The starting design is an 85-residue minibinder that lays one of its strands alongside a strand of its target, the ribosomal protein L3-specific protein-(glutamine-N5) methyltransferase from Betaproteobacteria. Nothing here was tested at the bench: the structures and all effects on binding are computed.

Target sequence: MDPAPQQSLTLDQCIDQIAQELETADLHYGHGAIDAQSEALWIVSKQLDFSPTDALDHLEQVMSAEQIARALEVTQTRISTRKPLAYILGEAWLMGVPFFSSEQSIVPRSWIAELIVDGSLEPWLPADGKALDLCTGNGSLAILLALACPDIHVSACDISLPALAVASRNLDRHSLTSQIELFEGDLWDALPEPHEDNLFDLIICNPPYVNANSMNALPTEYQAEPAIALAGGDDGMDLIRKIIAGAPDYLSERGAILIEIGNEYENFKKAFPQIPVIWMEVSAGDEQVLLIQAEDLR

Starting design: MSDKIKQIADGIYVIKDGDEYYVIFISEDDDEVEFLARIRRTDDGDLFVKVYVNPNSREFLREYLSGDRLRSFMSKVLKAVHELE

Backbone model:
Amino acid sequence: MDPAPQQSLTLDQCIDQIAQELETADLHYGHGAIDAQSEALWIVSKQLDFSPTDALDHLEQVMSAEQIARALEVTQTRISTRKPLAYILGEAWLMGVPFFSSEQSIVPRSWIAELIVDGSLEPWLPADGKALDLCTGNGSLAILLALACPDIHVSACDISLPALAVASRNLDRHSLTSQIELFEGDLWDALPEPHEDNLFDLIICNPPYVNANSMNALPTEYQAEPAIALAGGDDGMDLIRKIIAGAPDYLSERGAILIEIGNEYENFKKAFPQIPVIWMEVSAGDEQVLLIQAEDLR
Amino acid sequence: MSDKIKQIADGIYVIKDGDEYYVIFISEDDDEVEFLARIRRTDDGDLFVKVYVNPNSREFLREYLSGDRLRSFMSKVLKAVHELE
Repeated sequence: MDPAPQQSLTLDQCIDQIAQELETADLHYGHGAIDAQSEALWIVSKQLDFSPTDALDHLEQVMSAEQIARALEVTQTRISTRKPLAYILGEAWLMGVPFFSSEQSIVPRSWIAELIVDGSLEPWLPADGKALDLCTGNGSLAILLALACPDIHVSACDISLPALAVASRNLDRHSLTSQIELFEGDLWDALPEPHEDNLFDLIICNPPYVNANSMNALPTEYQAEPAIALAGGDDGMDLIRKIIAGAPDYLSERGAILIEIGNEYENFKKAFPQIPVIWMEVSAGDEQVLLIQAEDLR
Repeated sequence: MSDKIKQIADGIYVIKDGDEYYVIFISEDDDEVEFLARIRRTDDGDLFVKVYVNPNSREFLREYLSGDRLRSFMSKVLKAVHELE
């Protein structure tokens, strides 16, 4: 039996070793990390209970043999299963905020998160209003909204009870169970009938928008996520048509709906050529996230 | 040509520069100019919008957009853009 691993590795040395192993395995990235180096940082930081950002301040810290062994074990699991790292670690980071993550929901990622956290929604987000997160998944966007605007009330809904179970754990983790209410159901059917006292000033939605051809081309890593959370039908617009059709009934008079559509810009314009749209610039560009004001839906 | 600027609130202006429109805040002292947004209209009637995020603009937007001012702000911006077109 070999002795325990050496204790001479620093964080940066372990990160470099793991990044090399990940690079050799020819993996696909996009679930919270952009490349092998980023995933290696995340794996190592988790073993020391650092956020990835905090770990960067401790790169010369020596790791224990147990920490190194756990990091290498996670690395081998990532390589052999090709599962998203977030599922292996049981958590993901979005805009510096941690979320419990499991195979019952998509890995939390959204360009809308940038707009919430960086203040780009301030012109449309009332300080004391009501917001809705439609297709909430694990609750990440609803939680980011509540953290950014402590005086708003947030409703969040999803068709998947398993996803909402994860969302409930995340609400508990962030102490937001009094500010965010969860509903189970198919889009608008999850919610009470609209009435003047329960309309939303801002609706956000990151719906399933991946069209059939793109679904067939997804890397193995994306196939670990539930298809119901990704698939948007032939042109990616199945749920978006339903969302837009119902939105006027649930928006306050001066409200707005914000929808992420990914790479489906051309399909959206074809489906809704007469709706005036505000395209919100995000780090990915200016064609991925749109805002429609309630007056432009009537 | 002198109609390239519209004031939409105290210290807040929409400025036309070619095909783009800038929403800016100018303090009374004129020693600070804050860009709040950049807007461009497409041929289809859509808008491309960039909101400028920095400590001053974010704090200003939160203070300015409370209550009834939020309800009218974007309407005033879009009206000014239309009038400058």

Residues numbered above 85 in what follows are the target's, and the rest are the binder's. On binder strand 5, Leu47 and Val49 form backbone hydrogen bonds with target Val277, Trp279 and Glu281. Binder Leu70 and Met74 rest against target Pro123, with Met74 also reaching Trp124. Salt bridges join binder Arg38, Asp44 and Arg62 to target Glu281, Lys269 and Glu122, respectively. Each variant is built on the running best and compared with it, beginning with this design.

## Variant 1

With Phe48Ser, Arg58His and Arg62Leu, predicted binding is about the same, so the starting design stays. Ser48 gives up the ring's contact with target Trp279 but hydrogen-bonds to Asp286. In helix 1, Leu62 still touches Glu122 without the salt bridge, while position 58 trades a hydrogen bond to the Val117 backbone for one to Glu122. The new polar contacts may offset those lost.

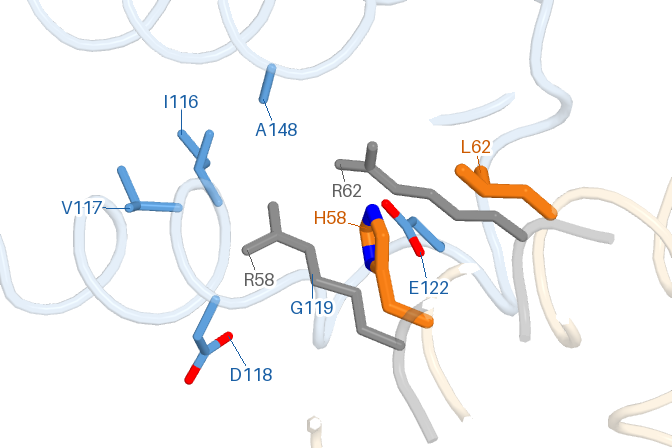
Arg58His and Arg62Leu near target Val117 and Glu122, with old side chains in gray, new ones in orange and target residues in blue. Throughout, dashed lines are the polar contacts of just the one model drawn; a bond that most other predictions lack is treated as absent in the text.

## Variant 2

Leu61Phe, Leu70Val, Ser72Thr and Leu78Tyr leave computed binding essentially level and are not kept. The larger side chains find new surface: Phe61 against target Glu122 and Pro123, Thr72 against Arg254, and Tyr78 against Ile278. However, the shorter Val70 no longer reaches Pro123, and the salt bridges of Arg38 and Asp44 disappear. Added packing seems only to balance these losses.

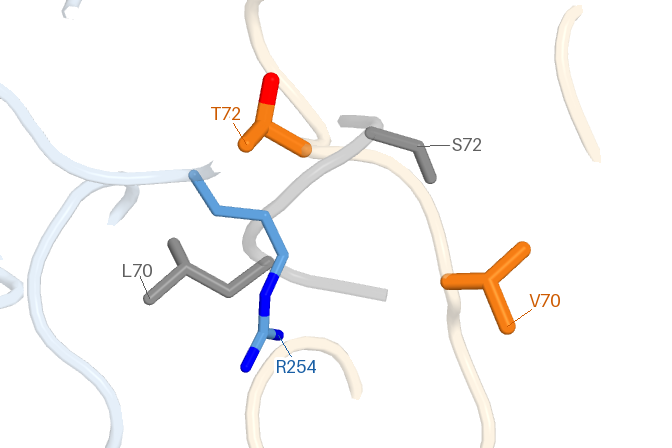
Leu70Val and Ser72Thr beside target Arg254, with the old binder laid onto the new pose.

## Variant 3

Val51Lys, Leu61Ile and Leu70Asn are predicted to impair binding. Val51, on strand 5, sat against target Ser120; lysine hydrogen-bonds to it and forms a salt bridge with Asp118. Meanwhile Asn70 loses Pro123, Arg38 loses Glu281, and position 61 remains uninvolved. The new bonds may not repay these losses and the cost of stripping water from a lysine.

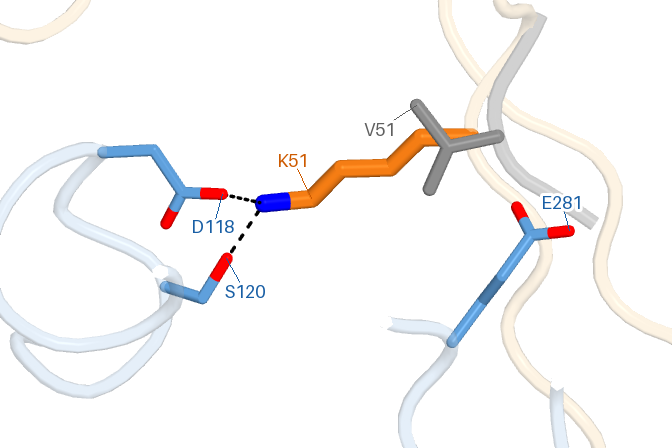
Val51Lys with target Asp118, Ser120 and Glu281, the old binder superimposed on the new pose.

## Variant 4

Computed binding goes down with Leu47Met, Phe48Leu and Met74His. Met47 keeps the strand's backbone pairing but loses contact with target Ile278, and Leu48 covers much the same surface as phenylalanine did. In helix 2, His74 stays on Trp124 and hydrogen-bonds to Gln293, but leaves Pro123. Thinner nonpolar packing is a plausible cause, though no single mutation can be blamed.

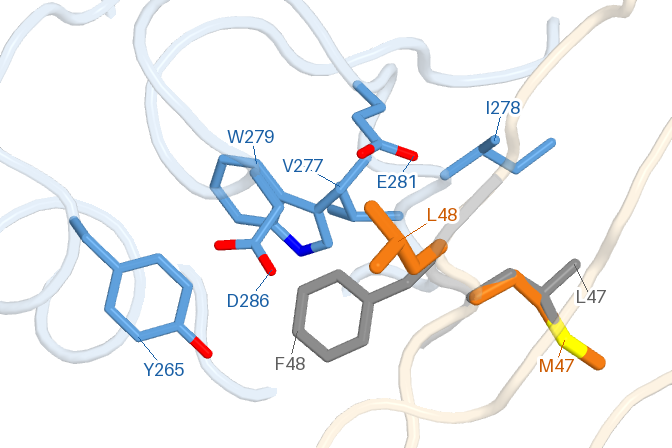
Leu47Met and Phe48Leu facing target Val277, Ile278, Trp279 and Asp286.

## Variant 5

Asp44Ser, Val49Thr and Val53Ala make predicted binding much weaker. Threonine resembles valine in shape and preserves the backbone bonds at 49, but with a hydroxyl replacing a methyl it no longer nestles against target Ile278 and Met280. Ser44 cannot form the salt bridge to Lys269, and position 53 moves from Asp118 to Gly119. Binder Asp46 also loses its hydrogen bonds to Val277 and Trp279, suggesting a looser fit along the strand.

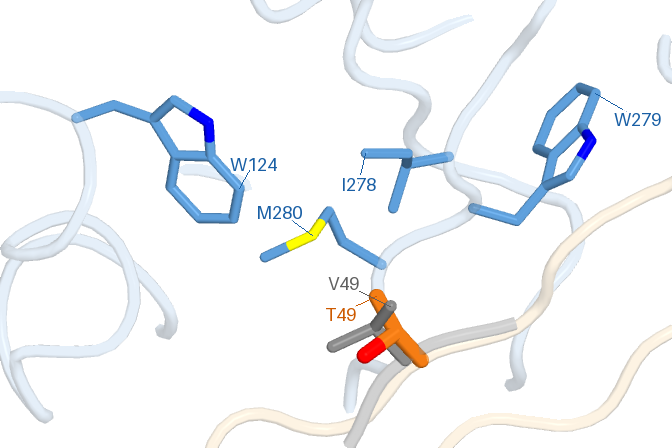
Val49Thr among target Trp124, Ile278, Trp279 and Met280.

## Variant 6

The combination of Arg38Pro, Val51Leu, Leu61Thr and Arg62Asn is strongly disfavored by the calculation. The binder cannot be placed reliably, so there are no new contacts to interpret. The mutations remove the arginines that paired with target Glu281 and Glu122. Proline, which lacks a backbone NH, may also disrupt binder strand 4.

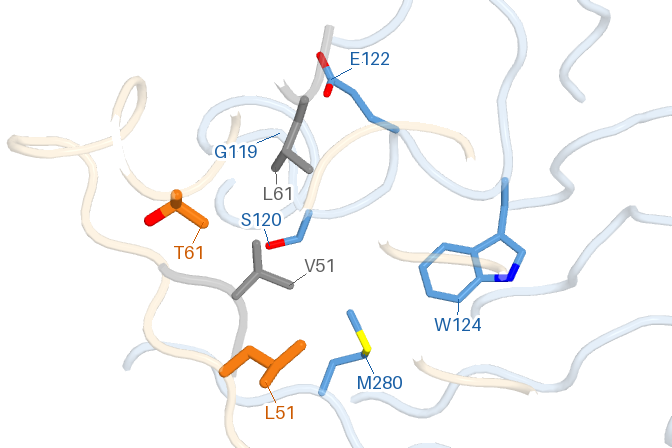
Val51Leu and Leu61Thr with target Ser120, Glu122, Trp124 and Met280.

## Variant 7

With Ser66Thr, Leu70Glu and Leu78Arg, computed binding goes up, and this variant becomes the running best. Leu78 only grazed target Gln293, whereas arginine reaches from helix 2 to form salt bridges with Glu295 and Asp296. Thr66 gains a hydrogen bond to the Ala127 backbone, and Glu70 gives up Pro123.

A positive charge facing an acidic patch is an attractive explanation, but the mutations arrive together and the whole binder shifts. In the new pose, Arg62 engages Asp151 as well as Glu122, Leu65 lies along the Pro123 loop, and Ser72 and Ser75 hydrogen-bond to Gln293.

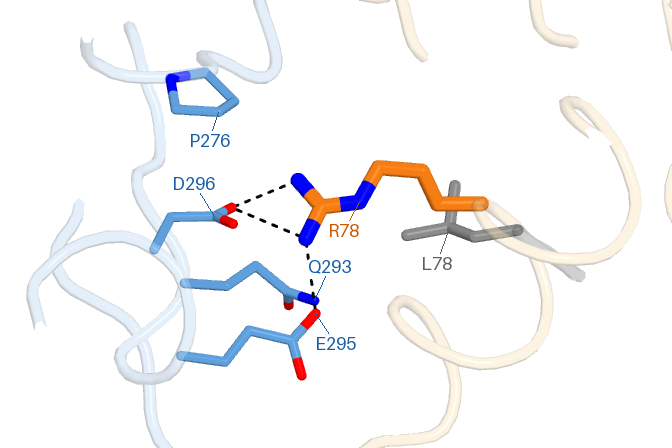
Leu78Arg with target Pro276, Gln293, Glu295 and Asp296.

## Variant 8

Arg38Glu, Leu61Gln, Arg62Gly and Arg71Ala send computed binding sharply down. Arg62 paired with target Glu122 and Asp151, hydrogen-bonded to the Leu125 backbone and leaned on Pro126. Glycine does none of this and tends to destabilize helices. The charge reversal at 38 removes its bridge to Glu281, although Lys50 takes over that partner. Positions 61 and 71 had little contact to lose, so 38 and 62 are the likelier causes.

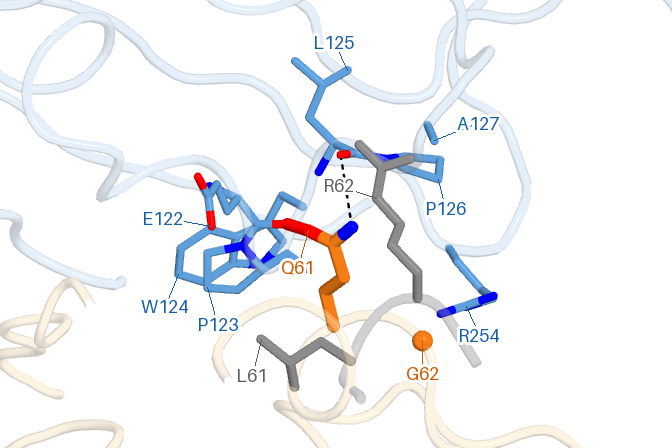
Arg62Gly and Leu61Gln along target Glu122 to Ala127, with the old binder overlaid on the new pose.

## Variant 9

Predicted binding is weaker with Ser72Trp, Phe73Trp and Ser75Tyr. The large rings do find partners: Trp72 meets target Trp124 and Pro126, Trp73 meets Pro123, and Tyr75 lies over Arg254, Gln293 and Glu295. But the serines' hydrogen bonds to Gln293 and Glu295 vanish, as does the backbone bond from Val49 to Glu281. Bulk around the start of helix 2 may strain the strand pairing.

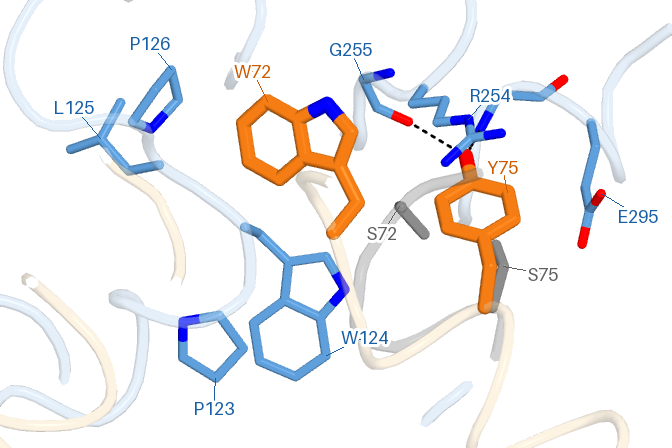
Ser75Tyr and Ser72Trp near target Trp124, Pro126, Arg254 and Glu295.

## Variant 10

Asn56Glu, Leu65Gln, Met74Phe and Ser75Asp make no clear difference to computed binding and are not carried forward. Gln65 follows the target loop much as leucine did, Phe74 keeps Trp124 while exchanging Pro123 for Ile278, and position 56 stays off the interface. Asp75 loses the serine's hydrogen bonds and puts negative charge beside Glu295. That looks costly, and the contacts do not fully explain why it is tolerated.

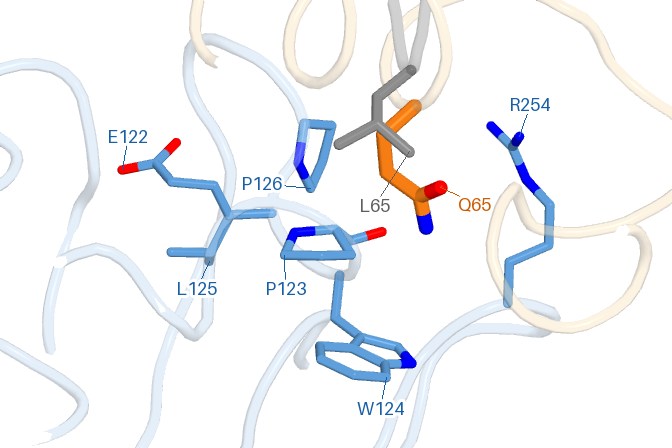
Leu65Gln beside target Trp124, Leu125, Pro126 and Arg254.

## Variant 11

Val51Leu, Arg62Glu, Ser72Gly and Met74Glu are predicted to impair binding severely. Glu62 loses the arginine's bridges to target Glu122 and Asp151, while Glu74 leaves Pro123 and Trp124 and sits near Asp296. Leu51 makes only glancing contact, Gly72 lets go of Arg254 and Gln293, and the binder moves. Adding carboxylates against an already acidic surface probably contributes.

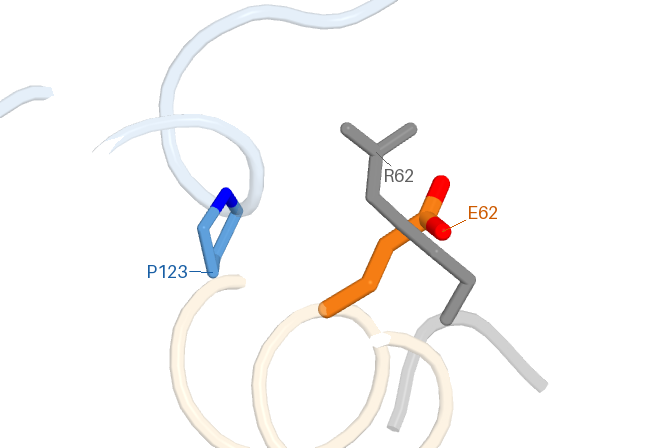
Arg62Glu near target Pro123, with the old binder laid onto the new pose.

## Variant 12

The calculation heavily disfavors Asp46Trp, Arg58Ile, Ser72Asp and Arg78Lys. Asp46 held target Lys269 in a salt bridge and hydrogen-bonded to Val277 and Trp279. Trp46 instead makes the backbone bonds previously made by Leu47, which suggests that the strand slips out of register. Ile58 loses a bridge to Glu122, and Asp72 a hydrogen bond to Gln293. Lys78 retains the bridges to Glu295 and Asp296, making it a less likely culprit.

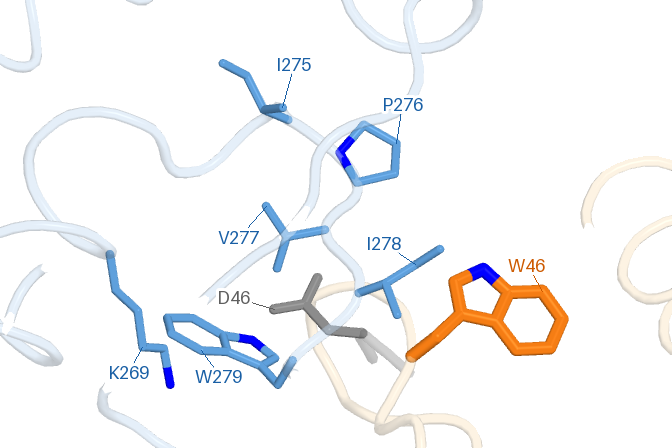
Asp46Trp with target Lys269, Val277, Ile278 and Trp279.

## Variant 13

Phe25Arg, Phe48His, Arg71Ala and Ser75Thr are predicted to improve binding, and all pass into the new running best. Phe48 lay against target Glu281 and Asp286. Histidine, a ring with polar nitrogens, touches Trp279 and hydrogen-bonds to both the backbone and side chain of Asp286. Thr75 preserves the serine's bonds to Gln293 and Glu295 while adding packing against Glu295. Arg25 and Ala71 have little or no target contact, so 48 and 75 are the more plausible contributors, though neither is tested alone.

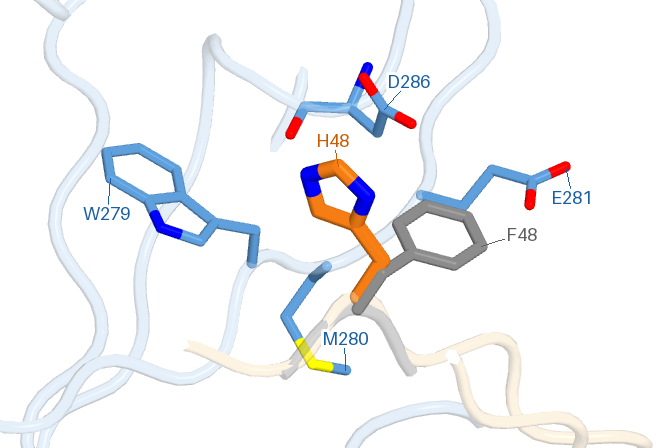
Phe48His with target Trp279, Met280, Glu281 and Asp286.

## Variant 14

Computed binding holds roughly steady with Val53Leu, Leu65Ala and Arg69Lys, leaving the running best in place. Leu53 still touches target Gly119, and Lys69 keeps a backbone hydrogen bond to Arg254. Ala65 gives up the leucine's packing from Pro123 to Pro126 and gains a backbone bond to Arg254. That broad contact is apparently dispensable here.

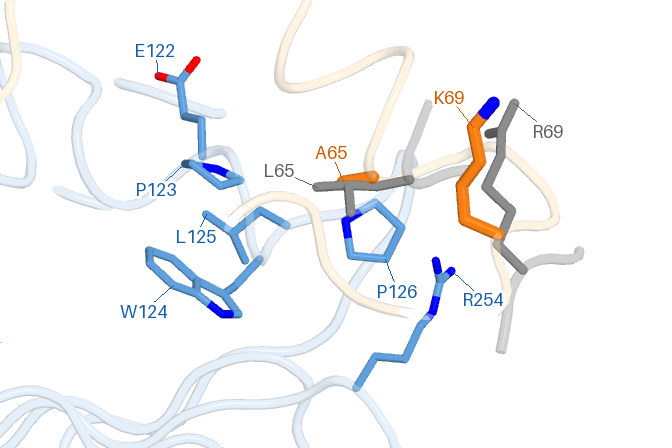
Leu65Ala and Arg69Lys near target Pro123, Trp124, Pro126 and Arg254.

## Variant 15

With Arg69Ile, Phe73His and Met74Leu, predicted binding is far weaker. Ile69 loses the backbone bond to target Arg254, and His73 drops a faint contact with Pro123. Leu74 keeps Trp124 but leaves Pro123 for Ile278 and Gln293. Branched leucine may fit less well than flexible methionine, yet Phe74 made a similar exchange in variant 10 without a net penalty. The contacts only partly explain so large a drop.

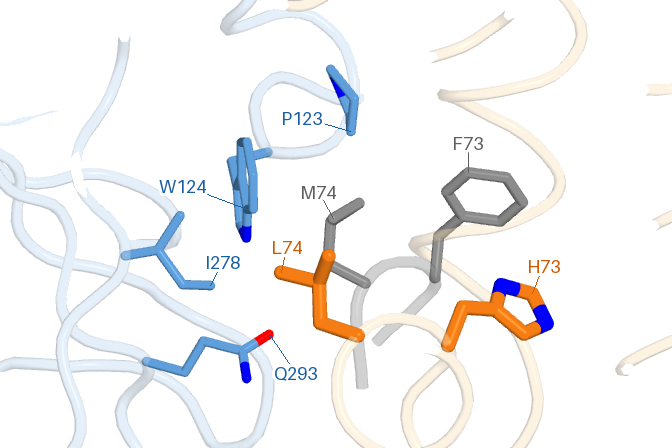
Met74Leu and Phe73His with target Pro123, Trp124, Ile278 and Gln293.

## Variant 16

Computed binding falls steeply with Arg62Gln, Leu65Ala, Arg69Gln and Arg78Leu. Gln62 merely brushes target Glu122 and Ala127, and Leu78 rests on Ile278 instead of pairing with Glu295 and Asp296. Gln69 keeps its backbone bond, and Ala65, now touching only Pro126, was tolerated in variant 14. The lost salt bridges at 62 and 78 are therefore the likeliest explanation.

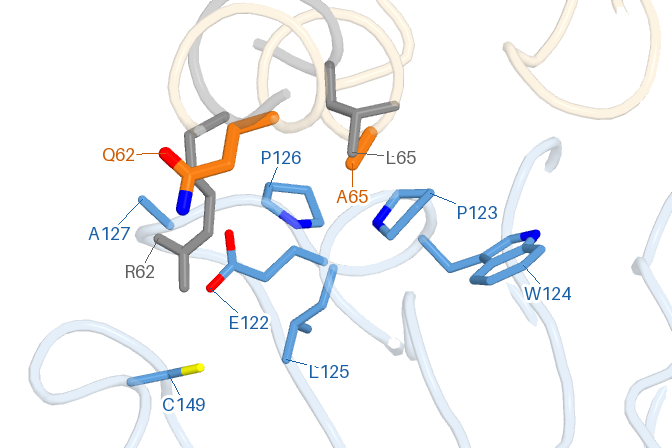
Leu65Ala and Arg62Gln along target Glu122 to Ala127.

## The resulting design

Variant 13 is the best overall, with much stronger predicted binding than the start and a confidently modelled interface. It combines Ser66Thr, Leu70Glu and Leu78Arg with Phe25Arg, Phe48His, Arg71Ala and Ser75Thr.

Final design: MSDKIKQIADGIYVIKDGDEYYVIRISEDDDEVEFLARIRRTDDGDLHVKVYVNPNSREFLREYLTGDREASFMTKVRKAVHELE

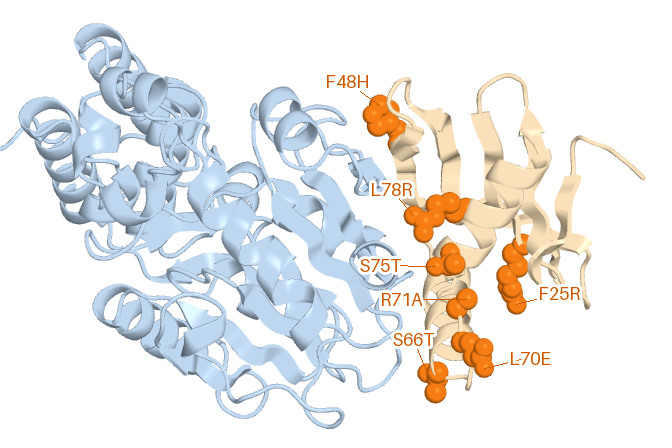
The whole final complex, with the target in pale blue, the binder in pale orange and side chains that differ from the start as orange spheres.

## What this target wants

Because mutations always came in groups, preferences at single positions are inferences. The predictions favor a binder strand paired in register with target Val277 to Glu281, carrying aspartate at 46, leucine at 47 and compact, nonpolar valines at 49 and 51. At 48, histidine suits the mixed surface of Trp279 and Asp286.

Around that strand, the predictions favor positive charge facing the target's acids, especially Arg62 toward Glu122 and Asp151 and Arg78 toward Glu295 and Asp296, supported by Arg38 and Arg58. Position 74 does well with methionine against Pro123 and Trp124, with phenylalanine tolerated, and position 75 with a small hydroxyl side chain toward Gln293 and Glu295. Position 65 is more forgiving.

The calculation generally disfavors stripping those arginines or reversing their charge, although leucine at 62 was tolerated in the starting design. It also argues against polar residues at 49, 51 or 74, proline in strand 4, and bulky rings at 46 or crowded around 72 to 75.